Substitutions in a minibinder against a DUF2141 protein

The target is a DUF2141 domain-containing protein from Bacteroidota.

Target sequence: MSIKILGIKEVKGIIQVGIYNEKDAFPKKGREYRVEYFMVTSKETTVTIENLAHDEYSIALYHDLNSDGECNLNFISIPKEPYGFSNNVKPVLSAPSFERTKFALNSNRTIQIKLID

Starting minibinder: DKEREARFKKLREPFEEKLKDPDFDPEDEGQVEWFVWLNPGFINNAEEYDEAEKEAKAMAKEEAARRRQ

In silico complex, binder last:
Amino acid sequence: MSIKILGIKEVKGIIQVGIYNEKDAFPKKGREYRVEYFMVTSKETTVTIENLAHDEYSIALYHDLNSDGECNLNFISIPKEPYGFSNNVKPVLSAPSFERTKFALNSNRTIQIKLID
Amino acid sequence: DKEREARFKKLREPFEEKLKDPDFDPEDEGQVEWFVWLNPGFINNAEEYDEAEKEAKAMAKEEAARRRQ
């Protein structure tokens, strides 16, 4: 599957994509089913996630602006960075739910996620 | 250790300030959980995230009790 990431303001750092397949894990940092890291090389960024089984997933992603283009697997602490969720759910007072953010992966598809701050 | 404690302090101090906000509801666990998600500090793993959430919920519970007095 692919993710077209909208609303990138600065061409630097890394997009961290958290993929969840369990209600109680979403959106807790460190409880991802899979984590993928992509360097930001353009304001128009599409990333590809390979080898996902057919299932229901939710995605939480964020833009780590302080990464110098290096993929640091232990660098997960990012205050006030832009973030986005699948189905473009916008949180107001509380975290988005797995149910509102989930989508079915039944074939190869492209989804769009817009970063918000 | 001291490094780990310094990382948790980066969450604790802003949350102490948030608990002073009258519009923040310390009895709403969803608001507490969302604050932790937005302000993780240098939390490096799932166990530390769970500990940070547990600590924030304990602090919120103490504040809720204080508000009832």

Every structure and every effect on binding described here comes from a model's predictions, and none is measured.

What does p.Ile43Val do in the loop after the binder's second helix? Prediction: the variant ranks about level with the parent sequence, which is kept. Ile43 only grazes target Ile76 and Ser77, and the shorter valine makes no lasting contact, so that light touch seems dispensable.

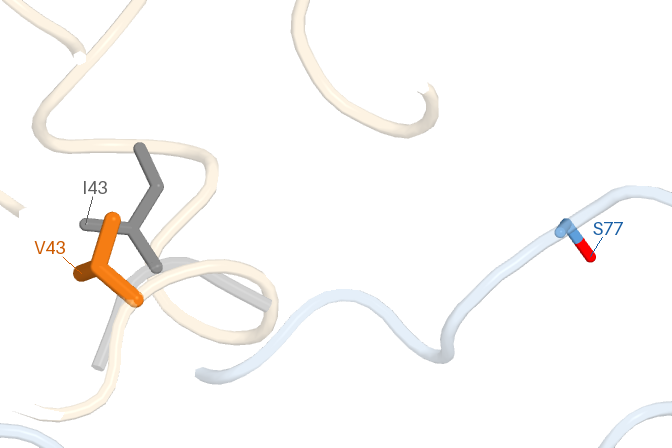
The p.Ile43Val site near target Ser77, with the old side chain gray, the new one orange and target residues blue. Here and below, any dashes link polar atoms that lie close in one sampled model; the text goes by what most predictions agree on, which may be fewer bonds.

How does p.Trp37Ile fare in the second helix? Prediction: it is a poorer predicted binder and is dropped. Trp37 lies against target Pro27, Lys29, Tyr83 and Phe85, hydrogen-bonds to the Pro27 backbone, and uses its own backbone to bond with Lys29. With isoleucine the binder cannot be placed reliably, probably because both the broad indole ring and its hydrogen-bond donor are gone.

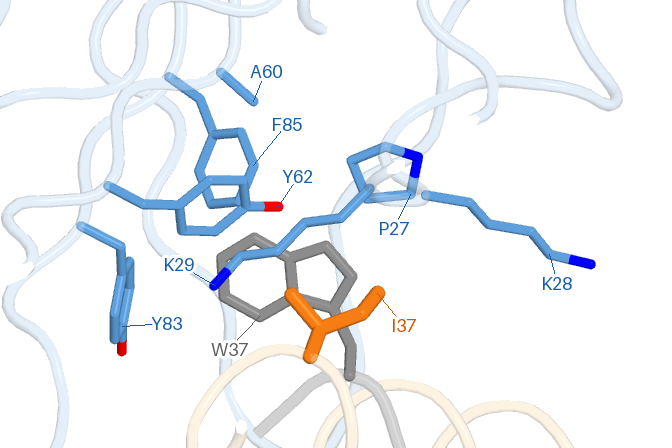
The p.Trp37Ile site with target Pro27, Lys29, Tyr83 and Phe85.

What follows from p.Tyr49Arg in the third helix? Prediction: predicted affinity decreases sharply, and the parent sequence stays. Tyr49 rests on target Lys28 and Lys29, whereas the variant has no dependable binding arrangement. An aromatic ring suits the hydrocarbon stems of lysines, while arginine would bring another positive charge beside them.

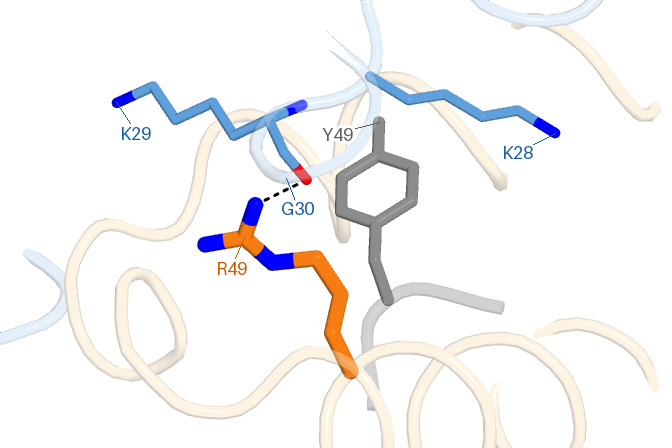
The p.Tyr49Arg site with target Lys28, Lys29 and Gly30.

What about p.Gln31Gly in the second helix? Prediction: this substitution is computed to be strongly unfavorable and is discarded. Gln31 leans on target Leu93, and with glycine the modelled complex becomes uncertain. Glycine removes the side chain and also tends to loosen helices, so either effect could be responsible.

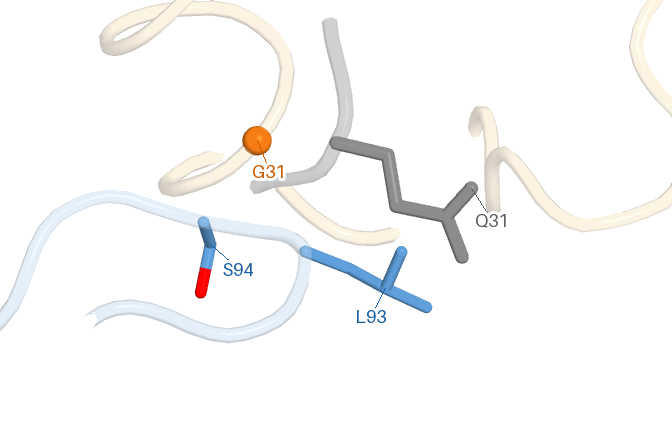
The p.Gln31Gly site with target Leu93 and Ser94.

How does the loop respond to p.Ile43Leu? Prediction: the ranking hardly moves, so isoleucine remains. Leucine trades the faint contacts with target Ile76 and Ser77 for an equally faint one with Phe75. As with valine, the shape of this side chain seems to matter little.

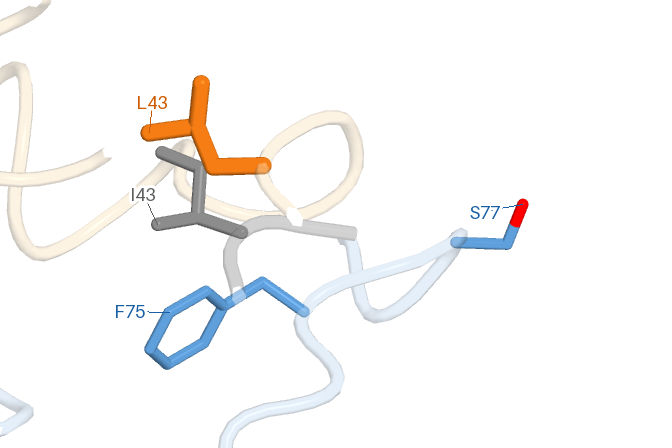
The p.Ile43Leu site with target Phe75 and Ser77.

What happens with p.Gly30Ser in the second helix? Prediction: it performs like the parent sequence in silico and is not adopted. Binder Gly30 skims target Leu93, Ser94 and Ala95, while serine brushes only Ser94, and binder Trp34 loses touch with target Pro96. A small polar side chain apparently fits without adding anything.

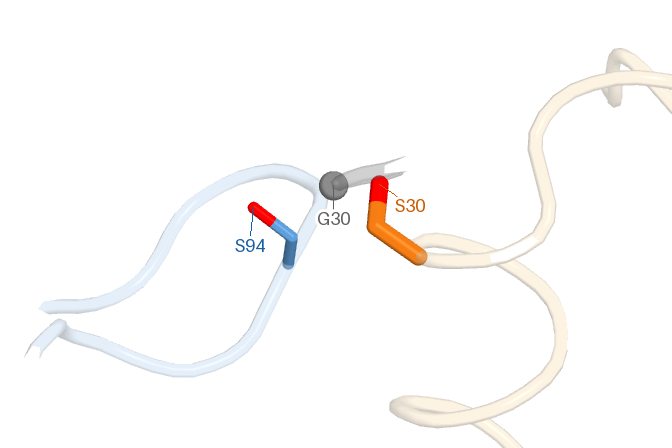
The p.Gly30Ser site with target Ser94.

Where does p.Tyr49Val leave the third helix? Prediction: the variant ranks far worse and is set aside. In place of tyrosine's packing on target Lys28 and Lys29, there is no trustworthy placement at all. Valine is uncharged, so repulsion cannot explain both substitutions here; loss of the large, flat ring could.

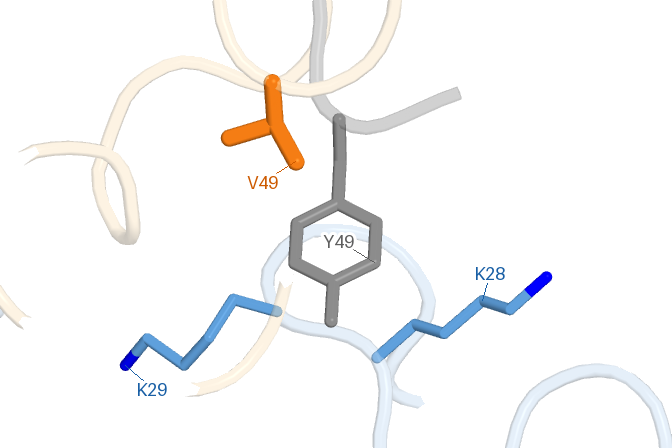
The p.Tyr49Val site with target Lys28 and Lys29.

What is the effect of p.Phe42Met in the second helix? Prediction: predicted affinity is essentially unchanged, and phenylalanine stays. Phe42 scarcely reaches target Phe75, whereas the flexible, similarly hydrophobic methionine settles against it. An added contact does not necessarily improve a design.

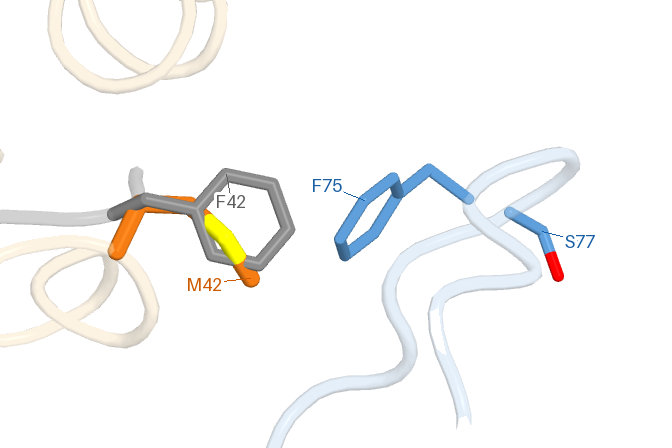
The p.Phe42Met site with target Phe75 and Ser77.

How does p.Trp37Tyr compare with the parent sequence? Prediction: it underperforms in silico and is not kept. Tryptophan's hydrogen bond to the target Pro27 backbone and its fit against Tyr83 and Phe85 give way to an uncertain complex. Tyrosine is aromatic and can donate a hydrogen bond, so with the isoleucine result this suggests that the indole's particular size and geometry matter.

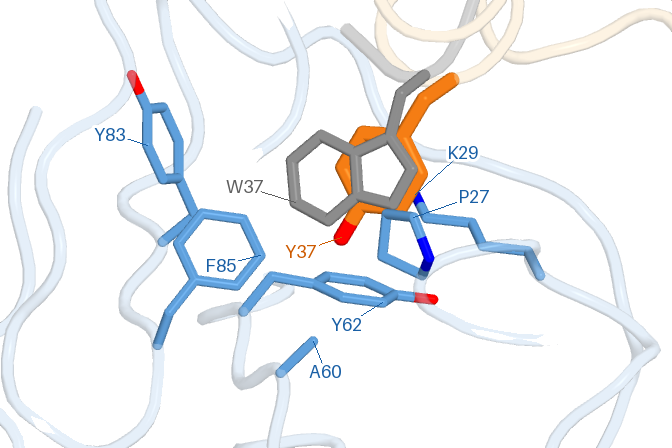
The p.Trp37Tyr site with target Pro27, Lys29, Tyr83 and Phe85.

What does p.Asn44Glu do in the loop? Prediction: the substitution is computed to be neutral and is left out. Asn44 lightly touches target Asn74 and Ile76, while glutamate finds no steady partner. The binder shifts on the target, but this peripheral position seems to contribute little.

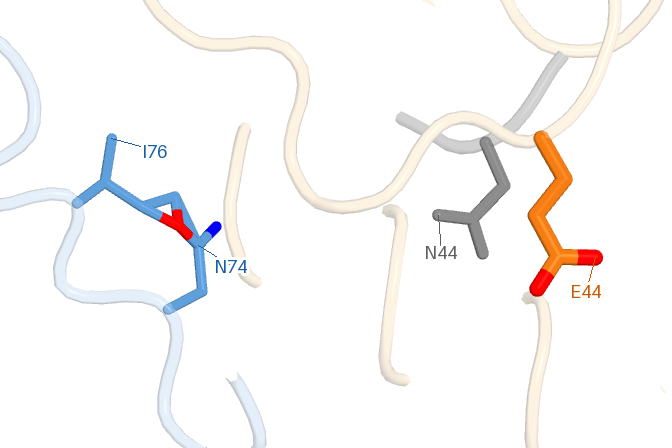
The p.Asn44Glu site with target Asn74 and Ile76.

What comes of p.Pro40Gln in the second helix? Prediction: predicted affinity increases sharply, and this variant becomes the parent sequence. Pro40 sits against target Ser77 and makes a backbone hydrogen bond to it. Gln40 instead lies against target Lys29 and bonds to it through the backbone. The backbone of binder Ile43 also bonds to Lys29, while Trp37 gives up its contacts with that lysine. Removing proline's rigid ring plausibly lets this stretch of backbone gather around Lys29.

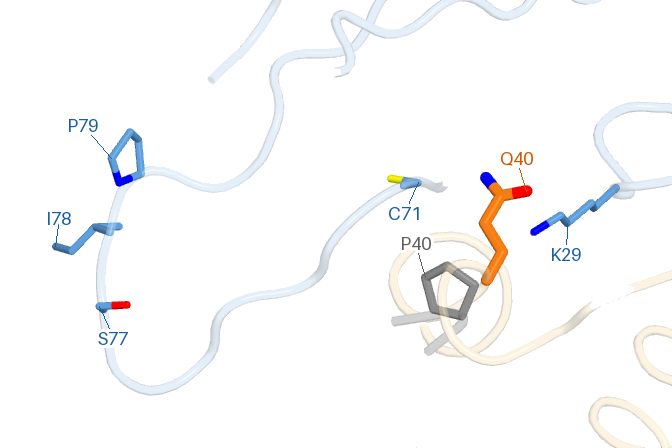
The p.Pro40Gln site with target Lys29, Ser77, Ile78 and Pro79.

How does p.Gly41Arg fare at the neighboring position? Prediction: it is a better predicted binder and becomes the parent sequence, carrying Gln40 with it. Gly41 has no lasting target contact, but arginine lies along target Tyr62 and Glu81 and forms a salt bridge with Glu81. The binder shifts, and its Gln40 now hydrogen-bonds to target Gln16 and touches Tyr62. Lost are a backbone hydrogen bond between binder Gly30 and target Ala95, and Trp34's contact with target Pro96. A long, positive side chain seems well matched to this aromatic and acidic patch.

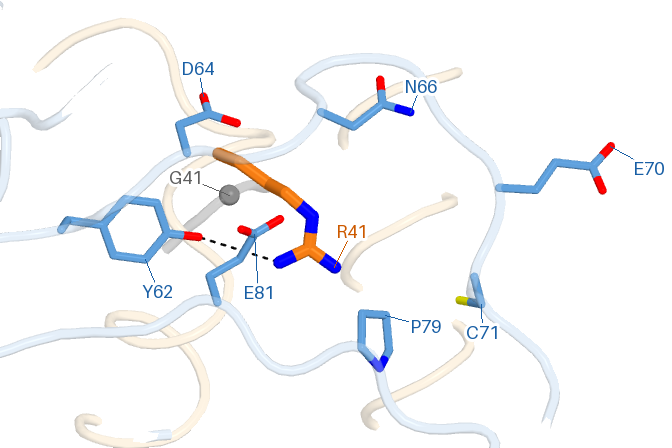
The p.Gly41Arg site with target Tyr62, Asp64 and Glu81.

What happens with p.Glu3Tyr in the first helix? Prediction: the variant ranks about the same, and the parent sequence is retained. Neither residue engages the target. Yet Gln40 loses its bond to target Gln16, and Arg41 loses its Tyr62 contact and Glu81 salt bridge. Since this costs nothing evident, those contacts are unlikely to be the whole reason for arginine's advantage.

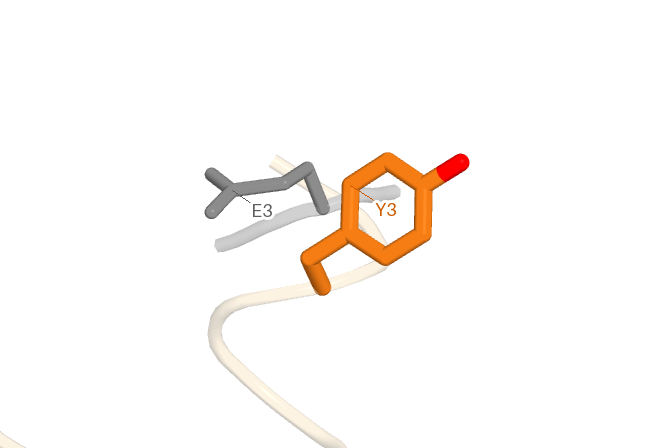
The p.Glu3Tyr site, with no target residue close enough to be drawn.

What about p.Leu38His in the second helix? Prediction: it matches the parent sequence in silico, so leucine stays. Both side chains rest on target Tyr83, which appears to accept a polar ring as readily as an aliphatic neighbor.

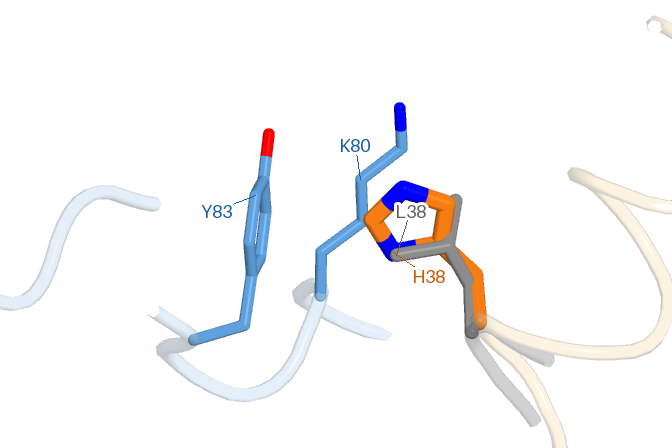
The p.Leu38His site with target Lys80 and Tyr83.

Where does p.Gln40Tyr take the design? Prediction: it is a much poorer predicted binder, and glutamine is kept. Gln40's hydrogen bonds to target Gln16 and Lys29 and its packing on Lys29 and Tyr62 dwindle to a glancing contact with Lys29. The binder moves, losing the Ile43 backbone bond to Lys29 and the Arg41 salt bridge to Glu81. New contacts of binder Arg7, Trp34 and Arg41 with target Leu73, Pro96 and Lys29, respectively, do not compensate. Merely replacing proline is evidently not enough: a bulky ring probably disrupts the arrangement that slender glutamine allows.

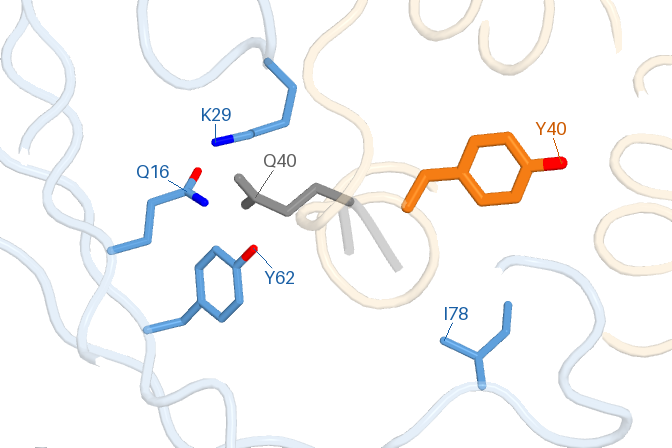
The p.Gln40Tyr site with target Gln16, Lys29 and Tyr62.

What does p.Tyr49Phe do in the third helix? Prediction: predicted affinity holds steady, and the parent sequence is unchanged. Phenylalanine covers target Lys28 and Lys29 as tyrosine does. Taken with arginine and valine, this points to the ring as the useful feature and the hydroxyl as optional.

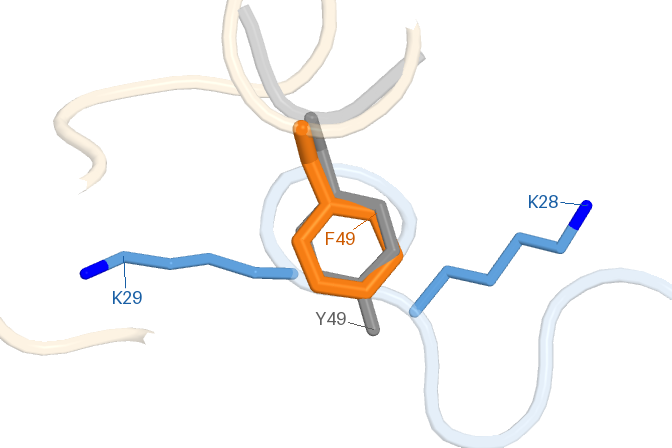
The p.Tyr49Phe site with target Lys28 and Lys29.

What follows from p.Phe42Ala in the second helix? Prediction: the substitution is computed to be unfavorable and is dropped. In this parent sequence Phe42 has no steady target contact, and neither does alanine. Binder Lys10 gains a hydrogen bond to the target Phe75 backbone and Arg41 a salt bridge to Asp64, while the Gln40 bond to Gln16 and Arg41 contact with Tyr62 disappear. Those same losses are harmless with p.Glu3Tyr, so the contacts do not explain the result. Since methionine is tolerated in the starting design, hydrophobic bulk here may support the binder's own shape.

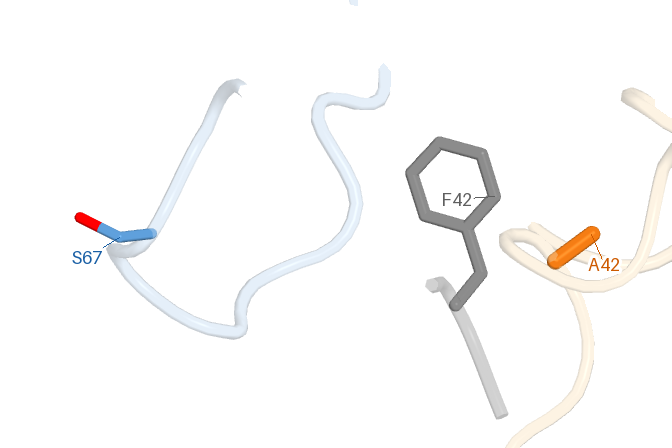
The p.Phe42Ala site with target Ser67.

The best design overall is p.Pro40Gln/p.Gly41Arg, a far better predicted binder than the starting sequence, with a confidently modelled interface.

Final sequence: DKEREARFKKLREPFEEKLKDPDFDPEDEGQVEWFVWLNQRFINNAEEYDEAEKEAKAMAKEEAARRRQ

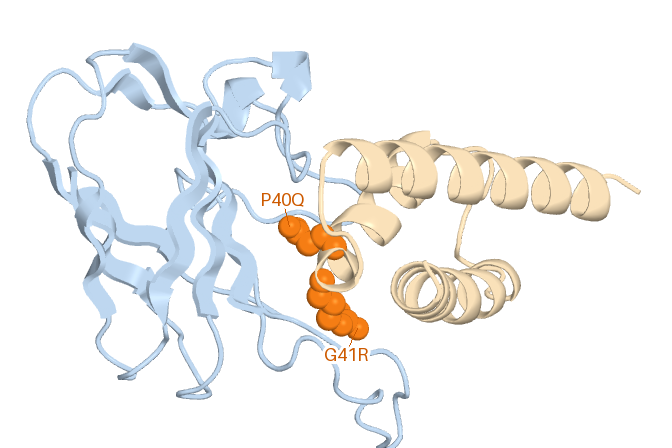
The whole final complex, with the target pale blue, the binder pale orange and the side chains that differ from the start as orange spheres.

What, then, does this target want from a binder? The predictions favor large aromatic side chains on the patch around target Tyr83 and Phe85. Binder Trp37 fits there and hydrogen-bonds to the Pro27 backbone. Trp34, which no variant tests, spans the same pair along with Pro91, Leu93, Ser94 and Ala95. Beside them, Gln31 rests on target Leu93, and position 38 can meet Tyr83 with leucine or histidine.

On the target's positively charged loop, the predictions favor tyrosine or phenylalanine at binder position 49, against Lys28 and Lys29. The acidic Asp50 and Glu53, also untested, form salt bridges with target Arg31 and Lys28. Glutamine is favored at position 40, where it and the Ile43 backbone engage target Lys29, and arginine at position 41, facing Tyr62 and Glu81. Position 42 appears to need hydrophobic bulk, while positions 3, 30, 43 and 44 tolerate the substitutions tried.

The predictions argue against isoleucine or tyrosine at binder position 37, arginine or valine at 49, glycine at 31, proline or tyrosine at 40, and alanine at 42.